Scientist: The target is a GatB/YqeY domain-containing protein from Candidatus Nomurabacteria: MLHEQVKNGVKEAMLAKDAGLLKARRNILAAFTNELVAQKRKPIESLSDEEALKVIERMVKKAKKAIEMFKQGGRADLVAEEEAEIKIFESYLSR

The starting design is a 66-residue minibinder: SDAELLAELRRAMEQPPPKDIAESDALEARIKRLVHRAYDTGNPELIKVAQQAWANFLSKYMYSNQ

The two are predicted to dock like this:
Amino acid sequence: MLHEQVKNGVKEAMLAKDAGLLKARRNILAAFTNELVAQKRKPIESLSDEEALKVIERMVKKAKKAIEMFKQGGRADLVAEEEAEIKIFESYLSR
Amino acid sequence: SDAELLAELRRAMEQPPPKDIAESDALEARIKRLVHRAYDTGNPELIKVAQQAWANFLSKYMYSNQ
């Protein structure tokens, strides 16, 4: 289950003390929780793999738009941060 | 009672960050039980606090790398 994979990935990032990985994976879990609440489901439920993939795909699209804005603003530092986060998001989309 | 459940939800949000996976799993299980109880009451205010407790758990324990 993809939802459980992300949750386990947060625990792994915490143990590894990898702040970037932890932050990115926590952002995915928050988005999953928001999706459950938007569907009027309990926040502690699990999304199906189809639902979870849709959520992550939306996150990637949003992050790509943010990268374009940062490039236009000359903010290469923010581009690099966002690109690193997108890689983490995309790792759950390509199996 | 609703008041007791509210106090338990608040204590769970105020609990120190878990120091390892076992403590994180235990806190998660505790909050899940509180969320179930809150939804069972049908009380919108308790349900809102329960949603907050779960969101806070996901956010806060991710900063605690003892």

How does it sit?

Colleague: Every structure and binding outcome here is computed, and none is measured. On the binder's second helix, I21 rests against target K11 and L15, while D25 and E28 form salt bridges with K11 and K7. Binder K32, V35, H36, Y39 and W54 gather around the target's K42, P43 and I44 loop. On the third helix, Q51 meets target V37 and P43, and L58 meets L29. The binder's tail lies across target V10, M14, L22, R26 and L29.

Scientist: Would M62V be a gain or a loss for binding?

Colleague: A predicted loss, so the starting design remains the current lead. In the tail, M62 reaches target V10, L22, R26 and L29, whereas the mutant has no reliable placement. Short, branched valine may suit this spot poorly.

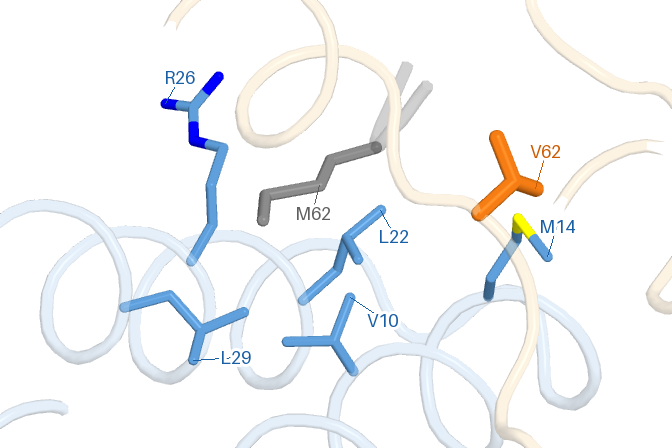
M62V overlaid on the earlier pose near target V10, M14, L22, R26 and L29, with the old side chain gray, the new one orange and target residues blue. Each close-up shows one of several predicted models, with close polar atoms joined by dashes; the text counts only contacts that most of the models share.

Scientist: Does the H36N mutant bind more tightly than the current lead?

Colleague: Yes, it is predicted to, and it becomes the lead. On the second helix, asparagine keeps histidine's hydrogen bond to target K42 but gives up its contact with I44. Binder Q51 also leaves P43. A compact polar group may fit better, though the contacts alone don't explain the gain.

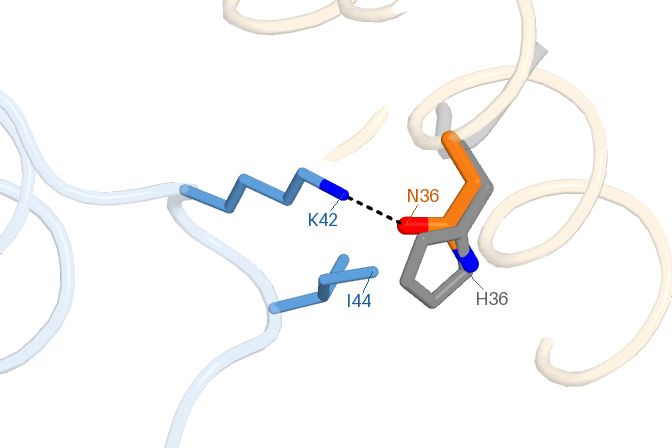
H36N beside target K42 and I44.

Scientist: Is it correct that E28Q with Y61W outperforms the lead?

Colleague: Incorrect; it underperforms in the prediction. Glutamine removes the charge that pairs with target K7, and tryptophan enlarges a tail residue that has no steady contact in this lead. The mutant's pose is uncertain, and either replacement could be responsible.

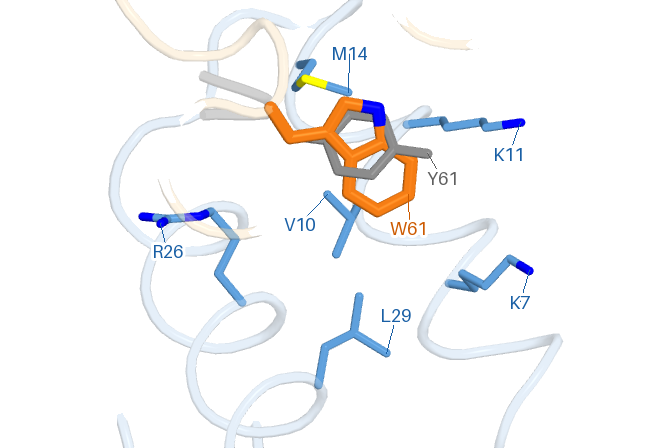
Y61W among target K7, V10, K11, M14, R26 and L29.

Scientist: In the model, does Y61M tighten or loosen the complex?

Colleague: It loosens the modelled complex. Methionine touches target V10 where tyrosine has no lasting partner, and binder M62 gains packing against R26. Those added contacts leave the loss unexplained.

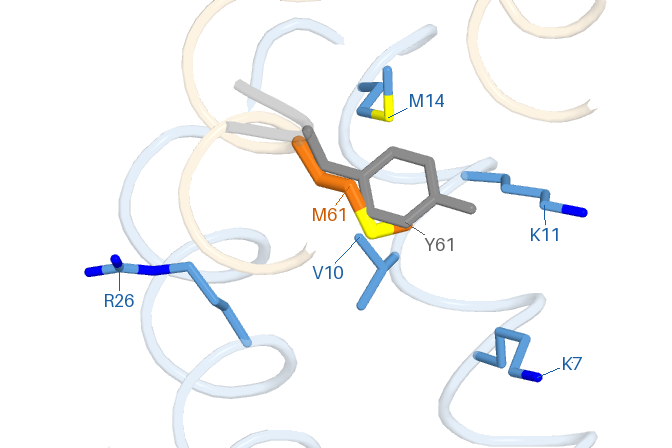
Y61M near target K7, V10, K11, M14 and R26.

Scientist: Would K32R with N36Q be a gain or a loss?

Colleague: Neither one, by prediction, so the lead stays. Arginine keeps lysine's contact with target I44 and adds a hydrogen bond to its backbone, but still puts positive charge near K7. Glutamine keeps the hydrogen bond to K42 and also leans against it. Both preserve the original chemistry, which may be why little changes.

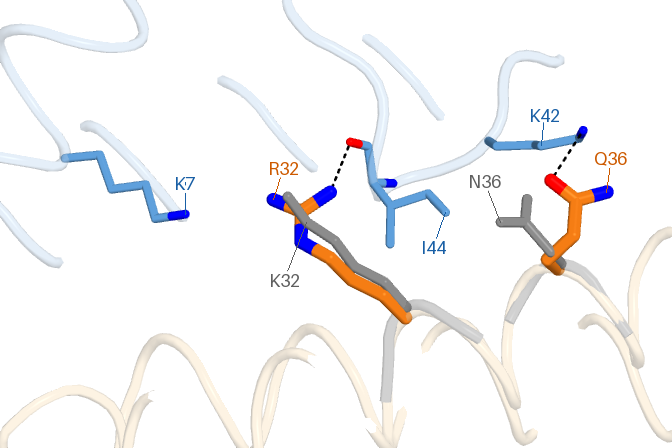
K32R and N36Q with target K7, K42 and I44.

Scientist: Does Y63F bind more tightly?

Colleague: No, predicted binding is essentially unchanged, and it isn't kept. Either ring only grazes target R26, so this tail hydroxyl seems dispensable. Binder M62 loses a backbone hydrogen bond to R26 at no evident cost.

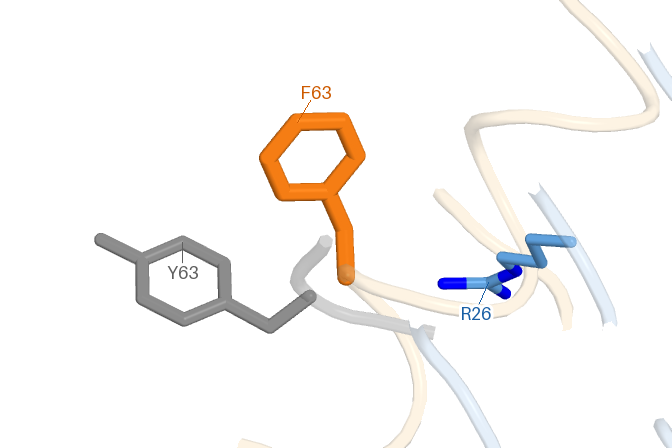
Y63F beside target R26.

Scientist: Does I21P with Q51K outperform the lead?

Colleague: It underperforms by a wide predicted margin, with no dependable pose. Proline replaces the isoleucine lying on target K11 and L15, and could disturb the second helix. Lysine puts a charge where Q51 meets the nonpolar target V37. Their effects can't be separated.

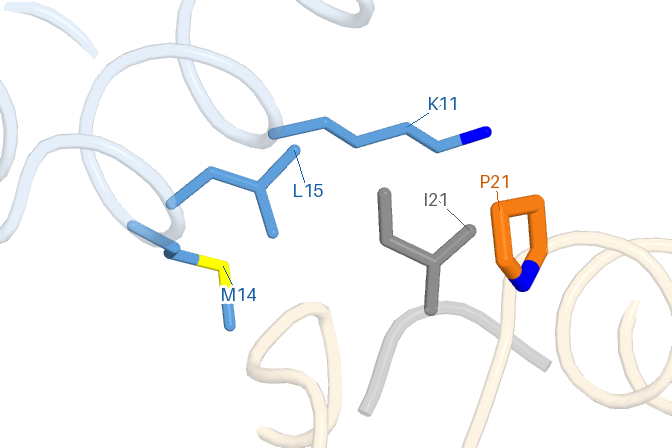
I21P near target K11, M14 and L15.

Scientist: Does K32L with Y39L tighten or loosen the complex?

Colleague: It loosens the modelled complex greatly, leaving its arrangement unresolved. K32L removes a like charge near target K7 but also alters the side chain against I44. Y39L removes the ring covering K42 and P43. Poorer coverage of that loop is plausible, though neither replacement is isolated.

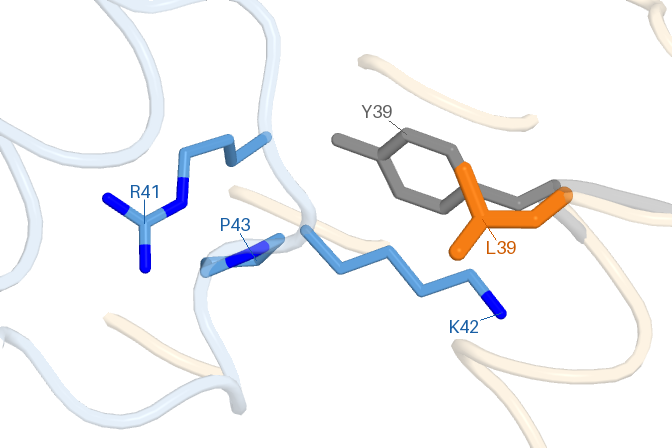
Y39L overlaid on the earlier pose, with target R41, K42 and P43.

Scientist: Would Q51L alone be a gain or a loss?

Colleague: A large predicted loss. Leucine might seem a natural partner for target V37, which the glutamine touches, yet the mutant finds no convincing pose. This third-helix site may need glutamine's unbranched stem or neutral polar tip.

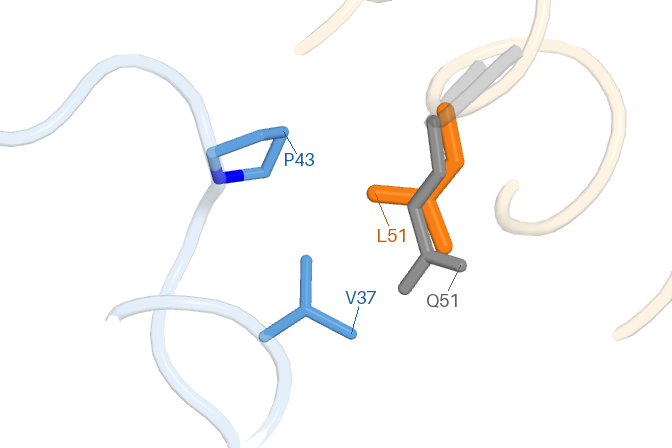
Q51L beside target V37 and P43.

Scientist: Does E28R with Q51L bind more tightly than the lead?

Colleague: No; predicted binding is far weaker, and the placement is unreliable. Arginine turns the salt bridge with target K7 into a likely repulsion. But Q51L, facing V37, is very costly alone, so this says little about position 28.

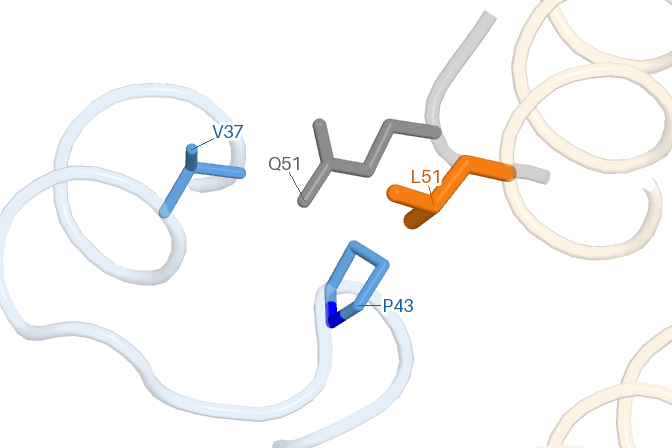
Q51L, from the double mutant, with target V37 and P43.

Scientist: Is it correct that V35M outperforms the lead?

Colleague: Incorrect; it is expected to do far worse. From the second helix, valine nestles against target P43 and I44, while the methionine mutant has no settled pose. The longer side chain probably crowds a snug fit.

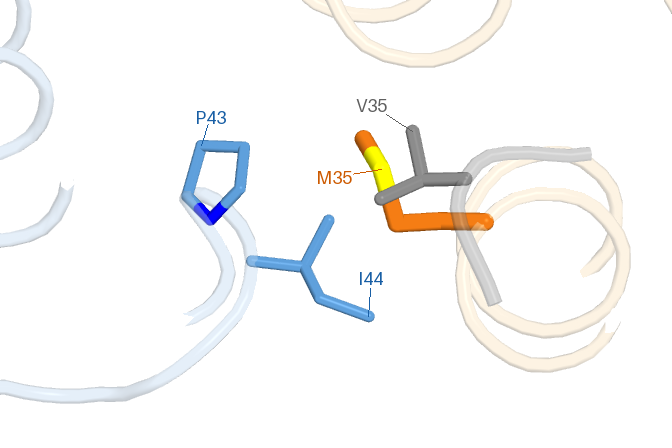
V35M against target P43 and I44.

Scientist: Does I21V with L58F tighten or loosen the complex?

Colleague: It loosens it in the model. Valine shortens the side chain on target K11 and L15, and phenylalanine adds bulk where leucine meets L29. A gap or crowding could be the cause, but the pose is too uncertain to tell.

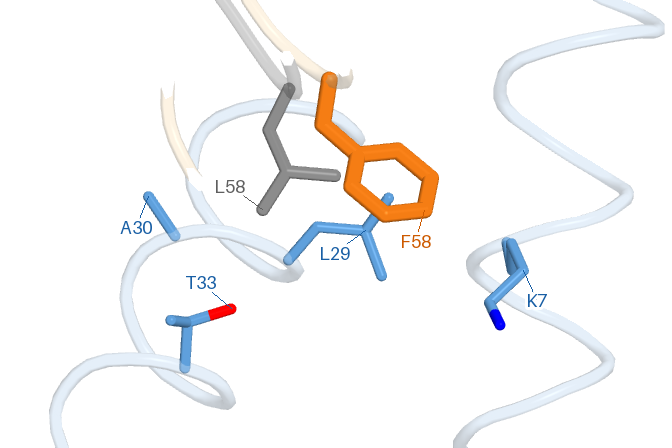
L58F near target K7, L29, A30 and T33.

Scientist: Would Y61D be a gain or a loss?

Colleague: A predicted gain, and it becomes the current lead. Aspartate replaces the unengaged tyrosine and forms a salt bridge with target R26, plausibly anchoring the tail. The backbone hydrogen bond to R26 shifts from binder M62 to K60, and Q51 regains target P43.

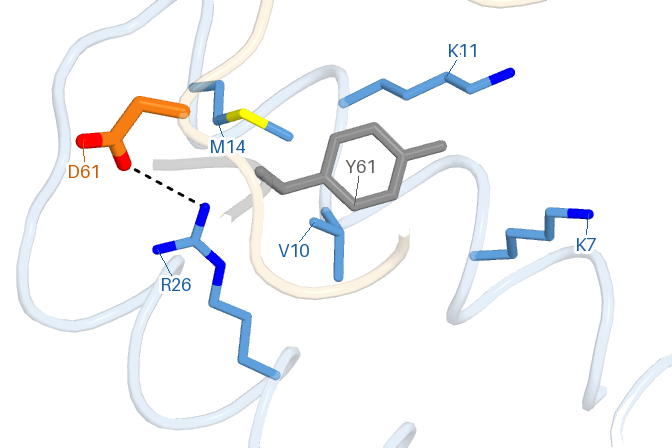
Y61D among target K7, V10, K11, M14 and R26.

Scientist: Does D61W bind more tightly than this lead?

Colleague: No; predicted binding is weaker. Tryptophan touches target K7, V10 and L29 and makes a backbone hydrogen bond to R26. However, the salt bridge goes, along with binder K60's bond to R26 and Q51's contact with P43. The ring's packing apparently doesn't compensate.

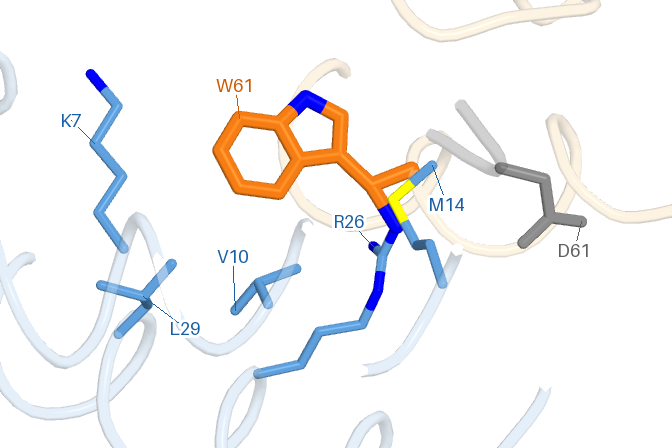
D61W among target K7, V10, M14, R26 and L29.

Scientist: Does L6E with Y63L outperform the lead?

Colleague: It does in the prediction, and both replacements carry forward. Position 6, on the first helix, has no steady target contact before or after. Y63 rests on target L15 in the outgoing lead, whereas leucine has no regular partner, and binder Q51 leaves P43 again. The contacts don't account for the gain, and neither replacement can take the credit.

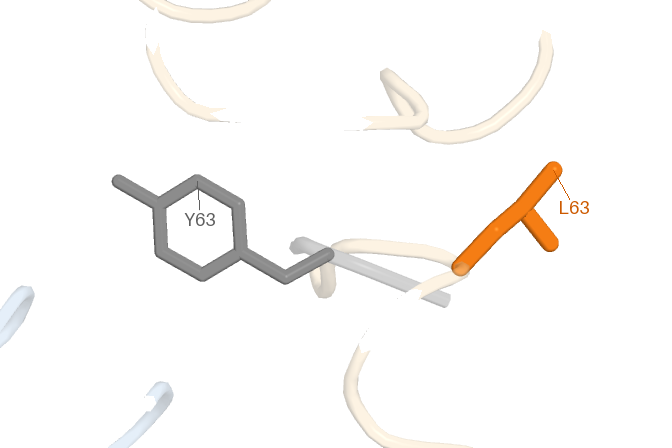
Y63L with the old binder overlaid on the new pose, and no target residue close enough to draw.

Scientist: Does D61M with M62K tighten or loosen the complex?

Colleague: It tightens the modelled complex and takes the lead. M61 trades the salt bridge for packing on target V10, K11 and R26. M62, by now resting on target M14, becomes a lysine that only brushes M14, L22 and R26. Binder I21 and L63 pick up M14 and W54 gains T33, while K60 loses its bond to R26. The tail seems to repack as a whole. Since Y61M alone is a predicted loss in an earlier lead, methionine's value probably depends on its neighbors.

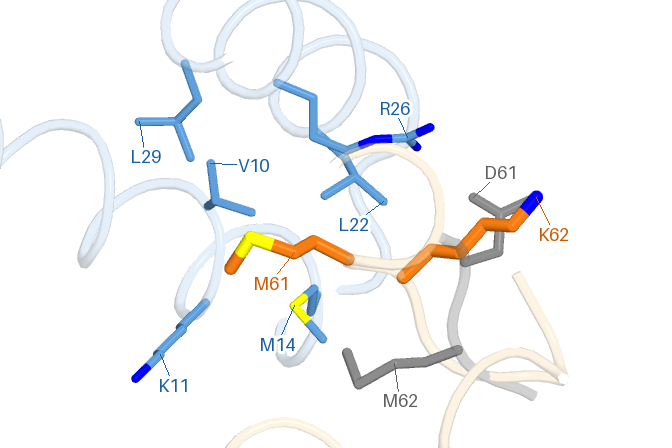
D61M and M62K with the old binder overlaid on the new pose, near target V10, K11, M14, L22, R26 and L29.

Scientist: Which design is best overall?

Colleague: That last mutant, which has a confident modelled interface and is predicted to bind far better than the start. Relative to the start, it carries L6E, H36N, Y61M, M62K and Y63L: SDAELEAELRRAMEQPPPKDIAESDALEARIKRLVNRAYDTGNPELIKVAQQAWANFLSKMKLSNQ

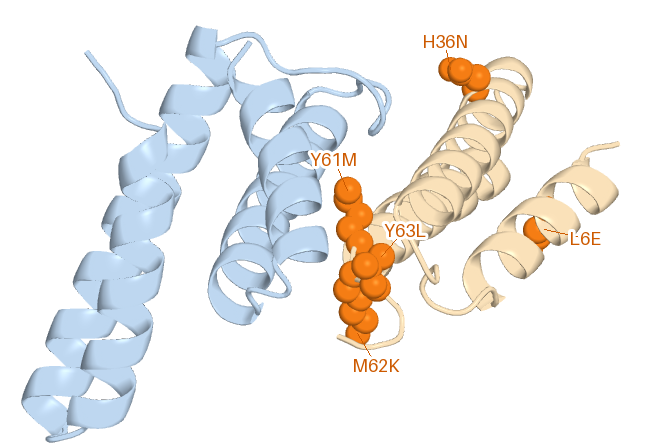
The final complex, with the target pale blue, the binder pale orange and side chains that differ from the start as orange spheres.

Scientist: So what does this target want from a binder?

Colleague: The predictions favor a close fit around the target's K42, P43 and I44 loop: small valine at binder position 35, compact polar asparagine at 36, and the rings of Y39 and W54. They favor glutamine at 51 against target V37. The best design also keeps acidic D25 and E28 opposite target K11 and K7, with aliphatic I21 and L58 on L15 and L29, though none of these is tested alone.

In the tail, the predictions favor engaging target R26, either with aspartate at 61 or with methionine there alongside K62 and L63, which also covers V10 and M14. They argue against methionine at 35, leucine at 51, tryptophan at 61 and valine at 62, and against assuming that more nonpolar contact makes a better design.